Designing a minibinder against a GIY-YIG nuclease family protein

This site poses a mixed chemical problem: a short helix presents tryptophan, leucine and alanine, while arginines crowd the helix and the adjoining loop. A binder has to cover a greasy patch and accommodate positive charge right beside it. The target is a GIY-YIG nuclease family protein from Actinomycetes, possibly just one domain of it. Nothing here is measured; all structures and outcomes are predictions.

Target sequence: MTPRLLRLRPWLIRALIPTDHIGTYLLYNGDGDLTYVGRSDTDIRRRLIRHSIDRQAEYFTYDIHHSVTSAFDVECALFHLHAGVLSNRLHPDKPDFHQAICIFCSIPQRRSKHS

Starting binder, 85 residues: SLKEFEKLLRNALSNPNDIELLEKAAEKFVQRYKSNPKKMKKYFKKFKDVLRKNASESLKDDVEEMLEDIESLMSFLGGFYSISQ

This is the structural model for those sequences.
Amino acid sequence: MTPRLLRLRPWLIRALIPTDHIGTYLLYNGDGDLTYVGRSDTDIRRRLIRHSIDRQAEYFTYDIHHSVTSAFDVECALFHLHAGVLSNRLHPDKPDFHQAICIFCSIPQRRSKHS
Amino acid sequence: SLKEFEKLLRNALSNPNDIELLEKAAEKFVQRYKSNPKKMKKYFKKFKDVLRKNASESLKDDVEEMLEDIESLMSFLGGFYSISQ
């Protein structure tokens, strides 16, 4: 079964998403096209409500994560999978205080110590 | 219970011109019933009929959008319920 996209509305976000949770999300425009990938290391609910208030998208999907490393890995995967269509200007930021590596960008350089 | 559902509807329609009250009712409806798909389907029929009948004409499109969003969520939850049976 394929679920429909959820409209980016504060009441719906509040109904579905608890406060103070780590998560990843995808934003879609009014035509249903994917435009943005994001992550919150602290409160995905607040982040999505901000996007809704700023009218940055019409629809969204999300996932709750139990660690910032898991959320970063997923954000990186989605960013690289959809790079040709996203409006993101920059690669996902590493989470603070973690030795996280985007496996789609950097693994050979670190192992080889090239620069 | 039915009394709690009737109170939710009464609060939502205390000002039928106020979209924020309608949105708060939708939020509470989903929060209360999302873990019980059978009750959600049952009470959603009444929720929908009451809002369509009593919300102001100026909010009719907003109400239909909100009801459509609940239906989309119910389809997602209904799929989960079918798998778990």
């Amino acid at each position: 079964m394929t679920p429909r996209l959820l409209r980016l509305r504060p009441w719906l976000i509040r109904a579905l998403i608890p406060t103070d949770h780590i998560g990843t999300y995808l934003l879609y425009n009014g035509d249903g096209d994917l435009t943005y990938v994001g992550r919150s290391d602290t409160d995905i609910r607040r982040r999505l409500i901000r996007h809704s208030i700023d009218r940055q998208a019409e629809y969204f999907t999300y996932d709750i994560h139990h660690s910032v490393t898991s959320a970063f890995d997923v954000e990186c995967a989605l960013f690289h999978l959809h790079a040709g269509v996203l409006s993101n200007r920059l690669h996902p930021d590493k989470p603070d205080f973690h030795q996280a590596i985007c496996i789609f960008c950097s693994i050979p350089q670190r192992r080889s110590k090239h620069s | 219970s039915l009394k709690e559902f009737e109170k939710l509807l009464r609060n939502a329609l205390s000002n039928p011109n106020d979209i924020e009250l309608l949105e708060k009712a939708a939020e509470k409806f989903v929060q209360r019933y999302k873990s019980n798909p059978k009750k959600m389907k049952k009470y959603f029929k009444k929720f929908k009929d009451v809002l369509r009948k009593n919300a102001s004409e100026s909010l009719k499109d907003d109400v239909e959008e909100m009801l459509e969003d609940i239906e989309s969520l119910m389809s997602f939850l209904g799929g989960f319920y079918s798998i778990s049976q």

The binder's second helix lies against the target's Trp11, Arg14 and Ala15, while its fourth reaches Pro3, Arg7, Arg9, Trp11 and Leu16. Every change is to the binder, and each variant is built on and compared with the current lead, initially the starting design.

Gln31→Glu + Lys34→Glu + Asp69→Leu appears highly detrimental to predicted binding. In the lead, the binder's Gln31 and Lys34 hydrogen-bond to the target backbone at Arg14 and Ala15, and Asp69 forms a salt bridge with Arg7. Leucine cannot make that bridge, but the variant has no reliable pose, so the blame is hard to place.

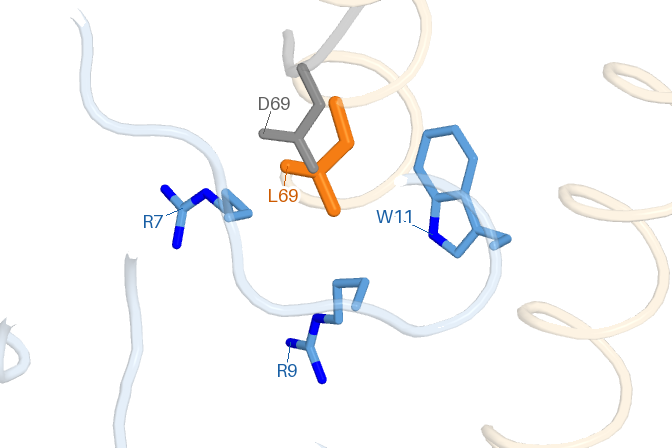
Asp69→Leu near target Arg7, Arg9 and Trp11, with the old side chain gray, the new one orange and target residues blue. In every panel, a dashed line is a polar contact in that particular model; the text follows the consensus of the predictions, so the two can differ.

Against the target, Glu27→Arg + Lys34→Leu + Glu65→Asp + Leu73→Trp is predicted to perform far worse than the current lead. The binder's Glu27 normally pairs with the target's Arg14, so arginine here may bring repulsion. Tryptophan also adds bulk where Leu73 meets the target's Leu16. No dependable complex emerges to test either idea.

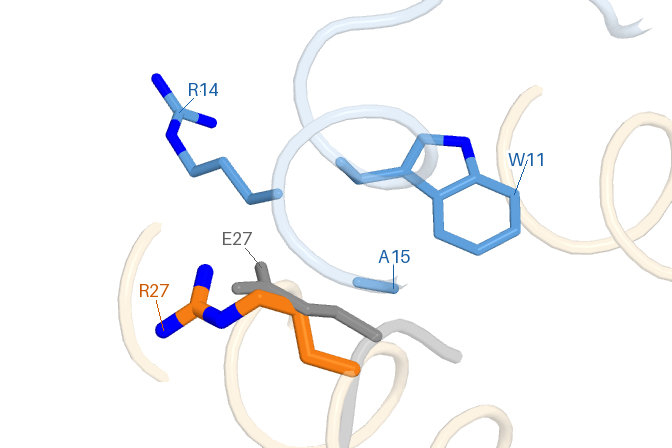
Glu27→Arg beside target Trp11, Arg14 and Ala15.

The Glu27→Asp variant probably binds much less strongly, and its placement becomes uncertain. This single change keeps the charge and removes one methylene. Glutamate rests against the target's Trp11, Arg14 and Ala15 while bridging to Arg14, so I infer that reach matters as well as charge.

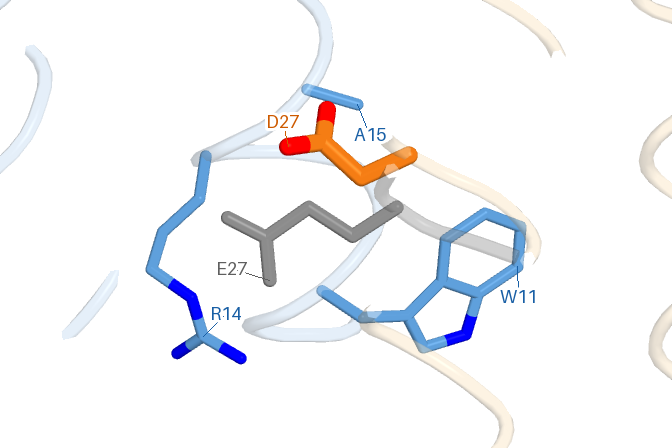
Glu27→Asp overlaid on the earlier design's pose, with target Trp11, Arg14 and Ala15.

Glu23→His + Glu65→Asp + Asp69→Glu + Ile70→Ser gives a predicted loss of affinity. His23 still covers the target's Trp11, but Ser70 only grazes it, and the shorter Asp65 lets go of Arg7 and Arg9. The longer Glu69 moves its salt bridge from Arg7 to Arg9 and hydrogen-bonds to Trp11, apparently without making up the difference.

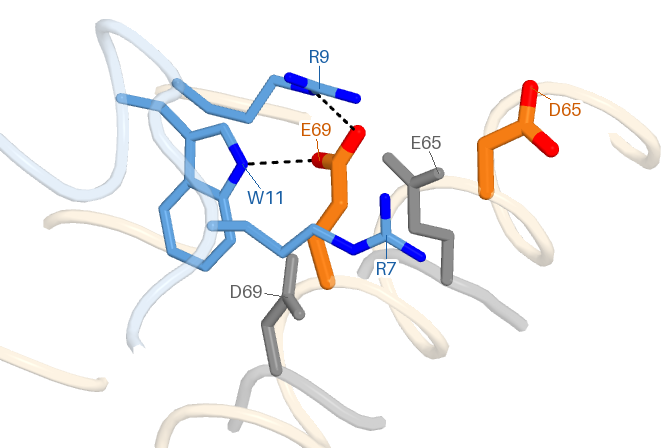
Asp69→Glu and Glu65→Asp near target Arg7, Arg9 and Trp11.

The Glu27→Ala + Glu65→Asp + Glu68→Met + Phe76→Met variant shows much poorer modelled binding. The salt bridges from binder positions 27, 65 and 68 to the target's Arg14, Arg9 and Arg7 all disappear, a plausible cause of the drop. Met76 settles against the target's Leu6, whereas phenylalanine touched Pro3.

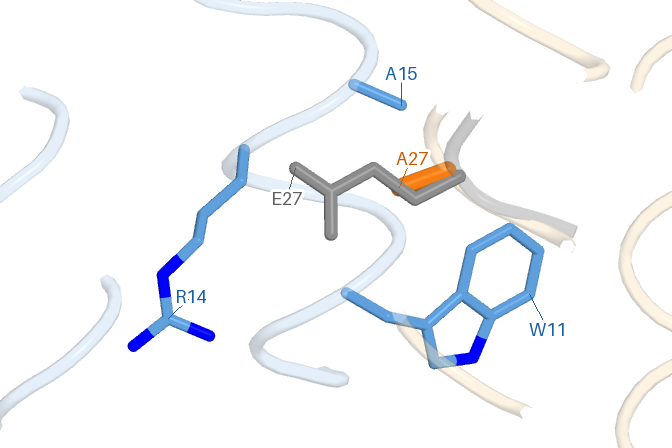
Glu27→Ala beside target Trp11, Arg14 and Ala15.

Gln31→Met + Glu65→Tyr + Glu68→Tyr + Ser75→Ile appears inconsequential for predicted binding. Met31 keeps contact with the target's Ala15 but loses the backbone hydrogen bond, and both glutamate salt bridges go. In exchange, Tyr65 lies against the target's Arg7, Tyr68 hydrogen-bonds to Arg4, and Ile75 leans on Arg4. These contacts may offset the losses. The lead stays as it is.

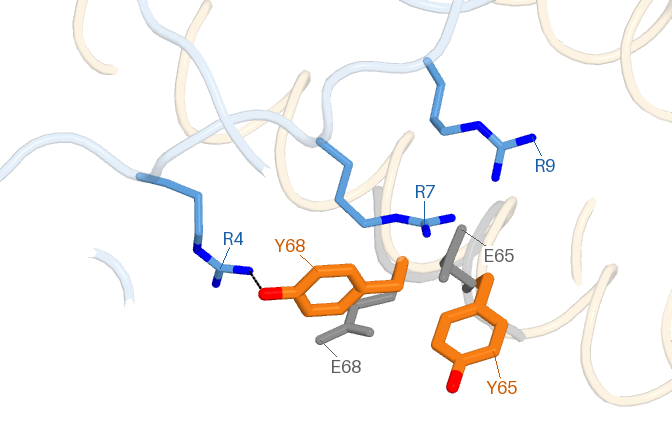
Glu65→Tyr and Glu68→Tyr with target Arg4, Arg7 and Arg9.

Gln31→Lys + Met66→Ile + Phe76→His is predicted to outperform the current lead, and all three changes carry forward. His76 sits against the target's Leu6 instead of Pro3, and Ile66 preserves contact with Trp11. Lys31 still touches Ala15, but gives up a hydrogen bond and approaches the like-charged Arg45. Meanwhile, the binder's Lys24 no longer crowds the target's Arg14. The contacts do not single out a cause.

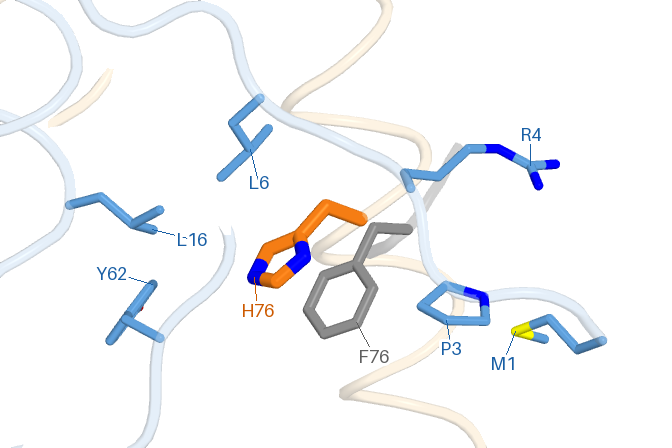
Phe76→His among target Pro3, Arg4, Leu6, Leu16 and Tyr62.

Glu23→Arg + Glu27→Tyr + Ile70→His + Leu73→Arg probably binds far less strongly. It removes the acid that pairs with the target's Arg14 and adds arginines facing a positive surface, one replacing the leucine that covers the target's Leu12 and Leu16. These are likely liabilities, though no trustworthy pose is available to confirm them.

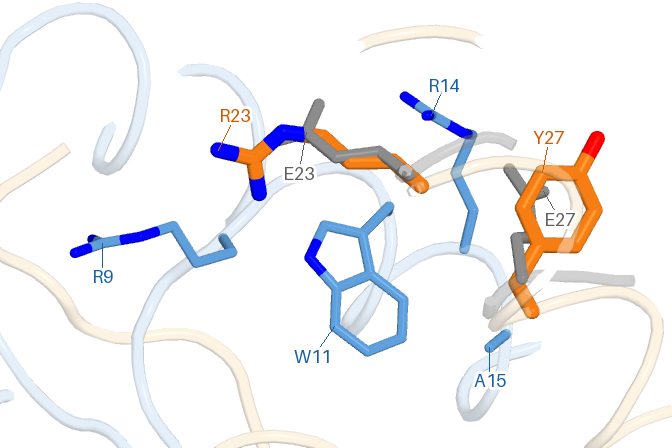
Glu27→Tyr and Glu23→Arg overlaid on the earlier design's pose, with target Arg9, Trp11, Arg14 and Ala15.

Glu27→Asp + Val30→Tyr + Ser75→Tyr brings a large predicted loss of affinity. Asp27 misses the target's Arg14 and only brushes Trp11 and Ala15, supporting the argument about reach. Tyr30 and Tyr75 keep their predecessors' contacts with the target's Ala15 and Arg4, but the binder's Lys31 and Lys34 both lose hold of Ala15.

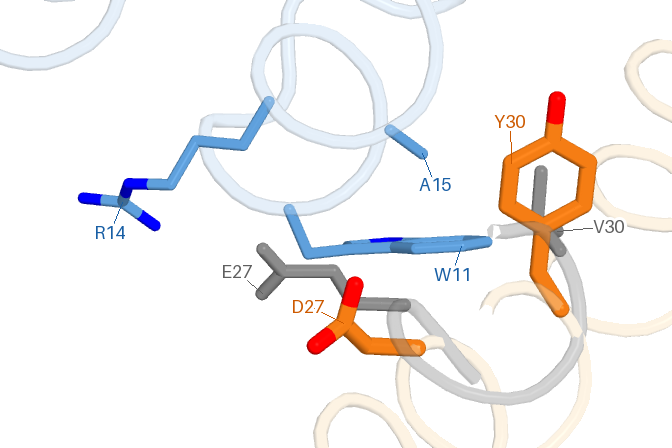
Glu27→Asp and Val30→Tyr near target Trp11, Arg14 and Ala15.

Glu27→Thr + Lys31→Glu + Asp69→Leu shows much poorer predicted binding, with no convincing pose. Neither threonine nor leucine can supply the lead's salt bridges to the target's Arg14 and Arg7. Glu31 removes a positive charge near the target's Arg45, but any benefit is evidently too small to compensate.

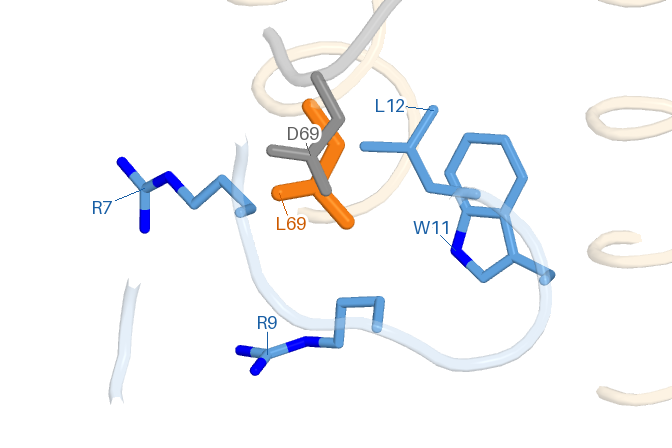
Asp69→Leu with target Arg7, Arg9, Trp11 and Leu12.

Val30→Met appears to make no real difference to predicted binding, so valine stays. Valine sits on the target's Ala15, whereas the flexible methionine only skims Ala15 and Trp11. The binder's Leu73 picks up Trp11 as Ile66 loses it, suggesting that the packing simply redistributes.

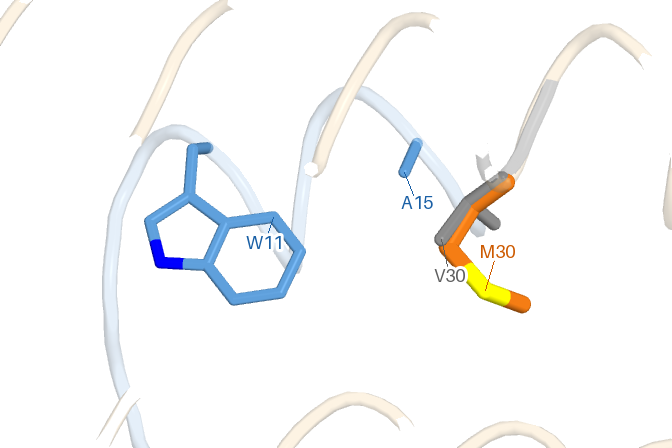
Val30→Met beside target Trp11 and Ala15.

Against the target, Ser72→Asn is predicted to do better than the current lead and takes its place. Serine on the fourth helix hardly reaches the target's loop at Arg4, Leu5 and Leu6. The longer asparagine hydrogen-bonds to the Leu5 backbone, which plausibly explains the gain. The binder's His76 also shifts from the target's Leu6 to Arg4.

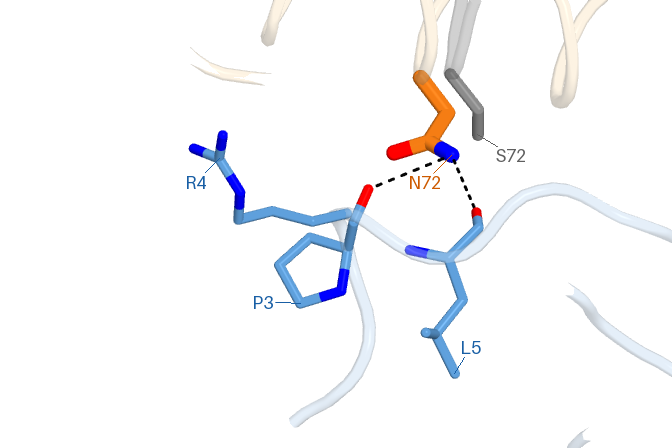
Ser72→Asn near target Pro3, Arg4 and Leu5.

The Ala26→Val + Asp69→Thr + Ile70→Asn + Ser82→Gly variant probably binds much less strongly. Thr69 still touches the target's Arg7 and Trp11 but has no charge for the salt bridge. Val26 stays on Trp11, while Asn70 largely withdraws and Glu27 loses contact with the ring. Position 82 is off the interface. Lost charge pairing and thinner cover of the tryptophan could both contribute.

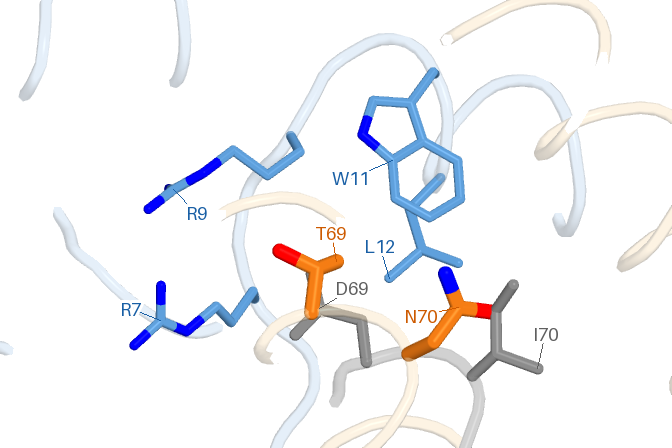
Asp69→Thr and Ile70→Asn with target Arg7, Arg9, Trp11 and Leu12.

Lys24→Asn + Leu73→Ile + Ser75→Gly + Phe80→Gln yields a predicted gain in affinity and becomes the current lead. Where leucine touched only the target's Leu16, the beta-branched Ile73 meets Trp11, Leu12 and Leu16. The binder's Asp69 also reaches Leu12, and His76 returns to Leu6 and hydrogen-bonds to Tyr62. Asn24, Gly75 and Gln80 make only glancing contacts, and Asn72's hydrogen bond fades. Fuller coverage of the greasy patch is an attractive explanation, but no change is tested alone.

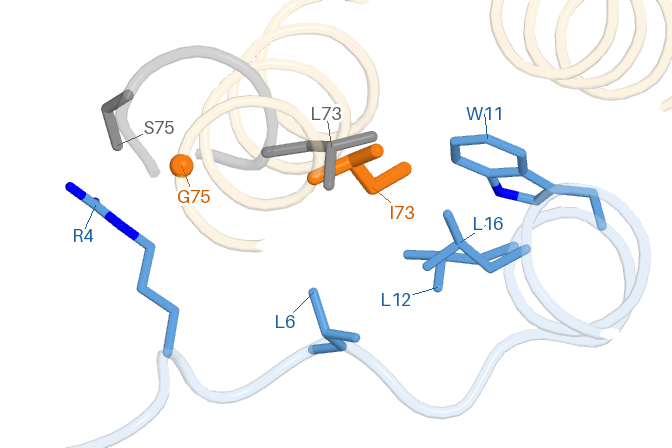
Leu73→Ile and Ser75→Gly with target Arg4, Leu6, Trp11, Leu12 and Leu16.

The Asp69→Glu variant shows poorer predicted binding. Glutamate keeps the salt bridge to the target's Arg7 but loses Leu12. The binder's Glu68 also releases Arg7 and His76 leaves Tyr62, although Asn72 regains its backbone bond. The extra methylene seems to disturb the fit, so this position favors the shorter acid, the reverse of position 27.

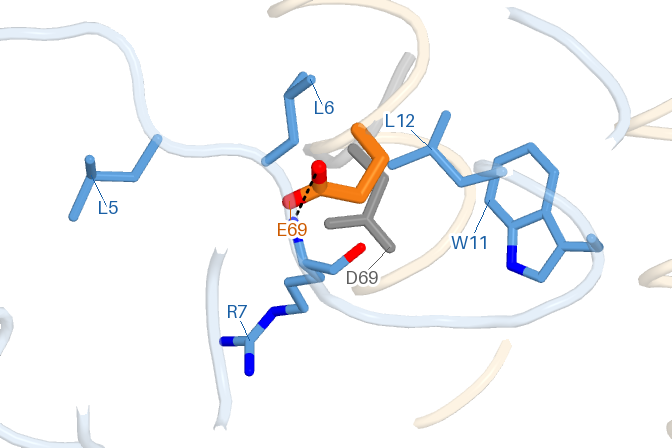
Asp69→Glu among target Leu5, Leu6, Arg7, Trp11 and Leu12.

Pro37→Ile + Tyr43→Ala + Gly75→Ala + Ser82→Ala appears neutral for predicted binding and is not kept. Binder positions 37, 43 and 82 lie away from the interface, and Ala75 grazes the target's Arg4 just as glycine does. The salt bridges from Glu65 to the target's Arg9 and from Glu68 to Arg7 lapse without evident cost.

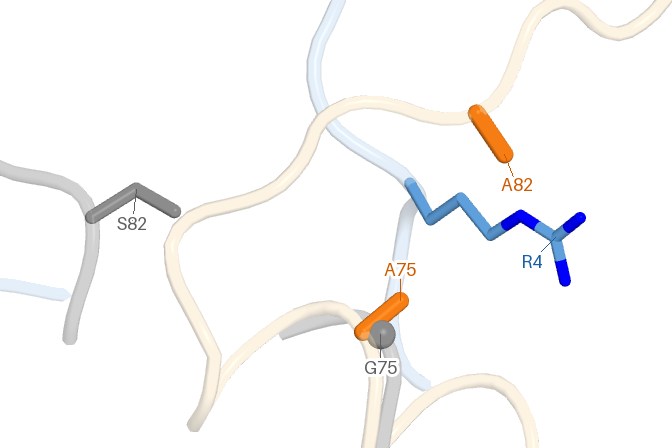
Gly75→Ala and Ser82→Ala, with target Arg4.

Ser35→Phe + Glu68→Ser + Gly79→Asp is predicted to perform on par with the current lead, which stays. Ser68 gives up the salt bridge to the target's Arg7, while Asp79 makes a new one to Arg4, possibly an even trade. The binder's Glu65 loses its bridge to Arg9, Asn72 bonds to the Leu5 backbone, and Phe35 stays clear of the target.

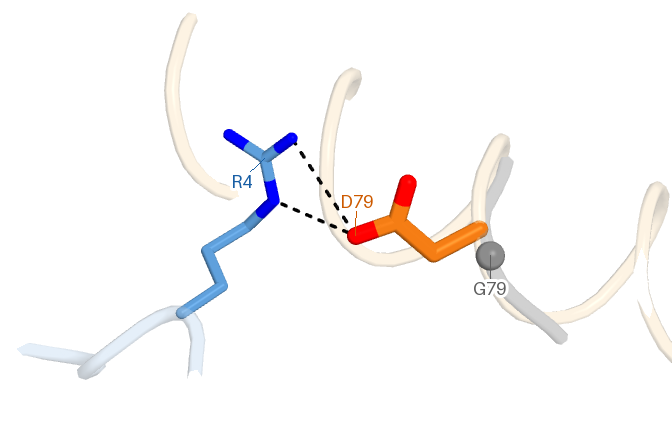
Gly79→Asp beside target Arg4.

Ser58→Glu + Asn72→Asp + Gly75→Val probably binds about as strongly, and is not adopted. Asp72 turns a faint contact into a salt bridge with the target's Arg4, and Val75 rests against the same arginine. Glu58 finds no partner. The bridges from Glu65 to Arg9 and Glu68 to Arg7 drop out again, so contact along the target's loop seems to shift without a net gain.

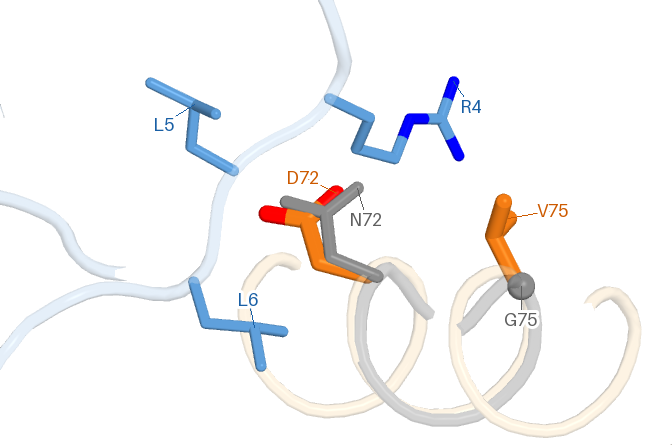
Asn72→Asp and Gly75→Val near target Arg4, Leu5 and Leu6.

Glu23→Gln + Glu68→Asp + Asn72→Leu + Ile73→Met produces a large predicted loss of affinity. Met73 keeps the target's Leu12 and Leu16 but loses Trp11, which Gln23 still touches and Ile70 now picks up. Leu72 lies against the target's Arg4 with no polar side chain to offer, Asp68 cannot bridge to Arg7, and His76 loses its bond to Tyr62. Since earlier variants tolerate losing Glu68, that alone is unlikely to explain the drop.

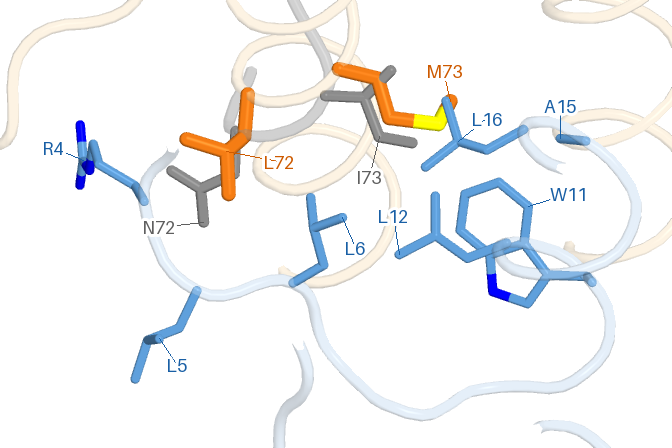
Ile73→Met and Asn72→Leu with target Arg4, Leu5, Trp11, Leu12 and Leu16.

The best design overall is therefore the start with Lys24→Asn + Gln31→Lys + Met66→Ile + Ser72→Asn + Leu73→Ile + Ser75→Gly + Phe76→His + Phe80→Gln. It is predicted to bind far better than the start, with a confidently modelled interface.

Final sequence: SLKEFEKLLRNALSNPNDIELLENAAEKFVKRYKSNPKKMKKYFKKFKDVLRKNASESLKDDVEEILEDIENIMGHLGGQYSISQ

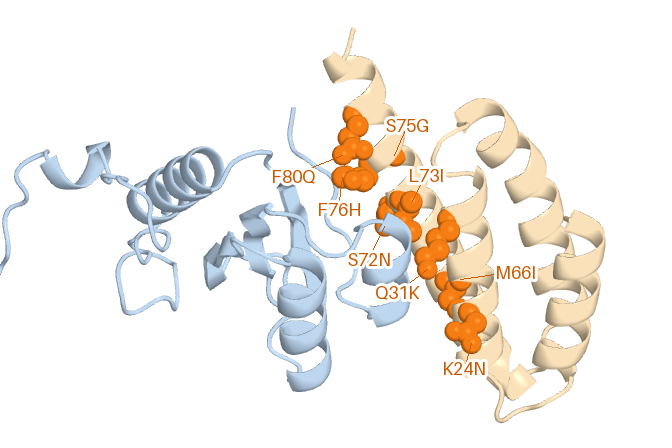
The final complex, with the target pale blue, the binder pale orange and side chains that differ from the start as orange spheres.

What the predictions favor above all is two acids of particular lengths: glutamate at binder position 27 for the target's Arg14, and aspartate at 69 for Arg7, both also lying against Trp11. Every variant that replaces either fares worse, including the lone swaps that keep the charge.

Around them, the favored arrangement covers the target's helix with Glu23, Ala26 and Val30, and with Ile73 spanning Trp11, Leu12 and Leu16, while Lys34 bonds to the Ala15 backbone. Toward the target's loop, it has a small polar residue at 72, preferably asparagine, and histidine at 76 against Leu6 and Tyr62. The support for Ile73 and His76 comes only from combined changes. Binder positions 65, 68 and 75 look more forgiving, and extra salt bridges to the target's Arg4 bring no net predicted gain.

The main things to avoid are resizing or neutralizing Glu27 and Asp69. On less direct evidence, the predictions also argue against bulky or charged residues at 73 and added arginines facing this already positive site.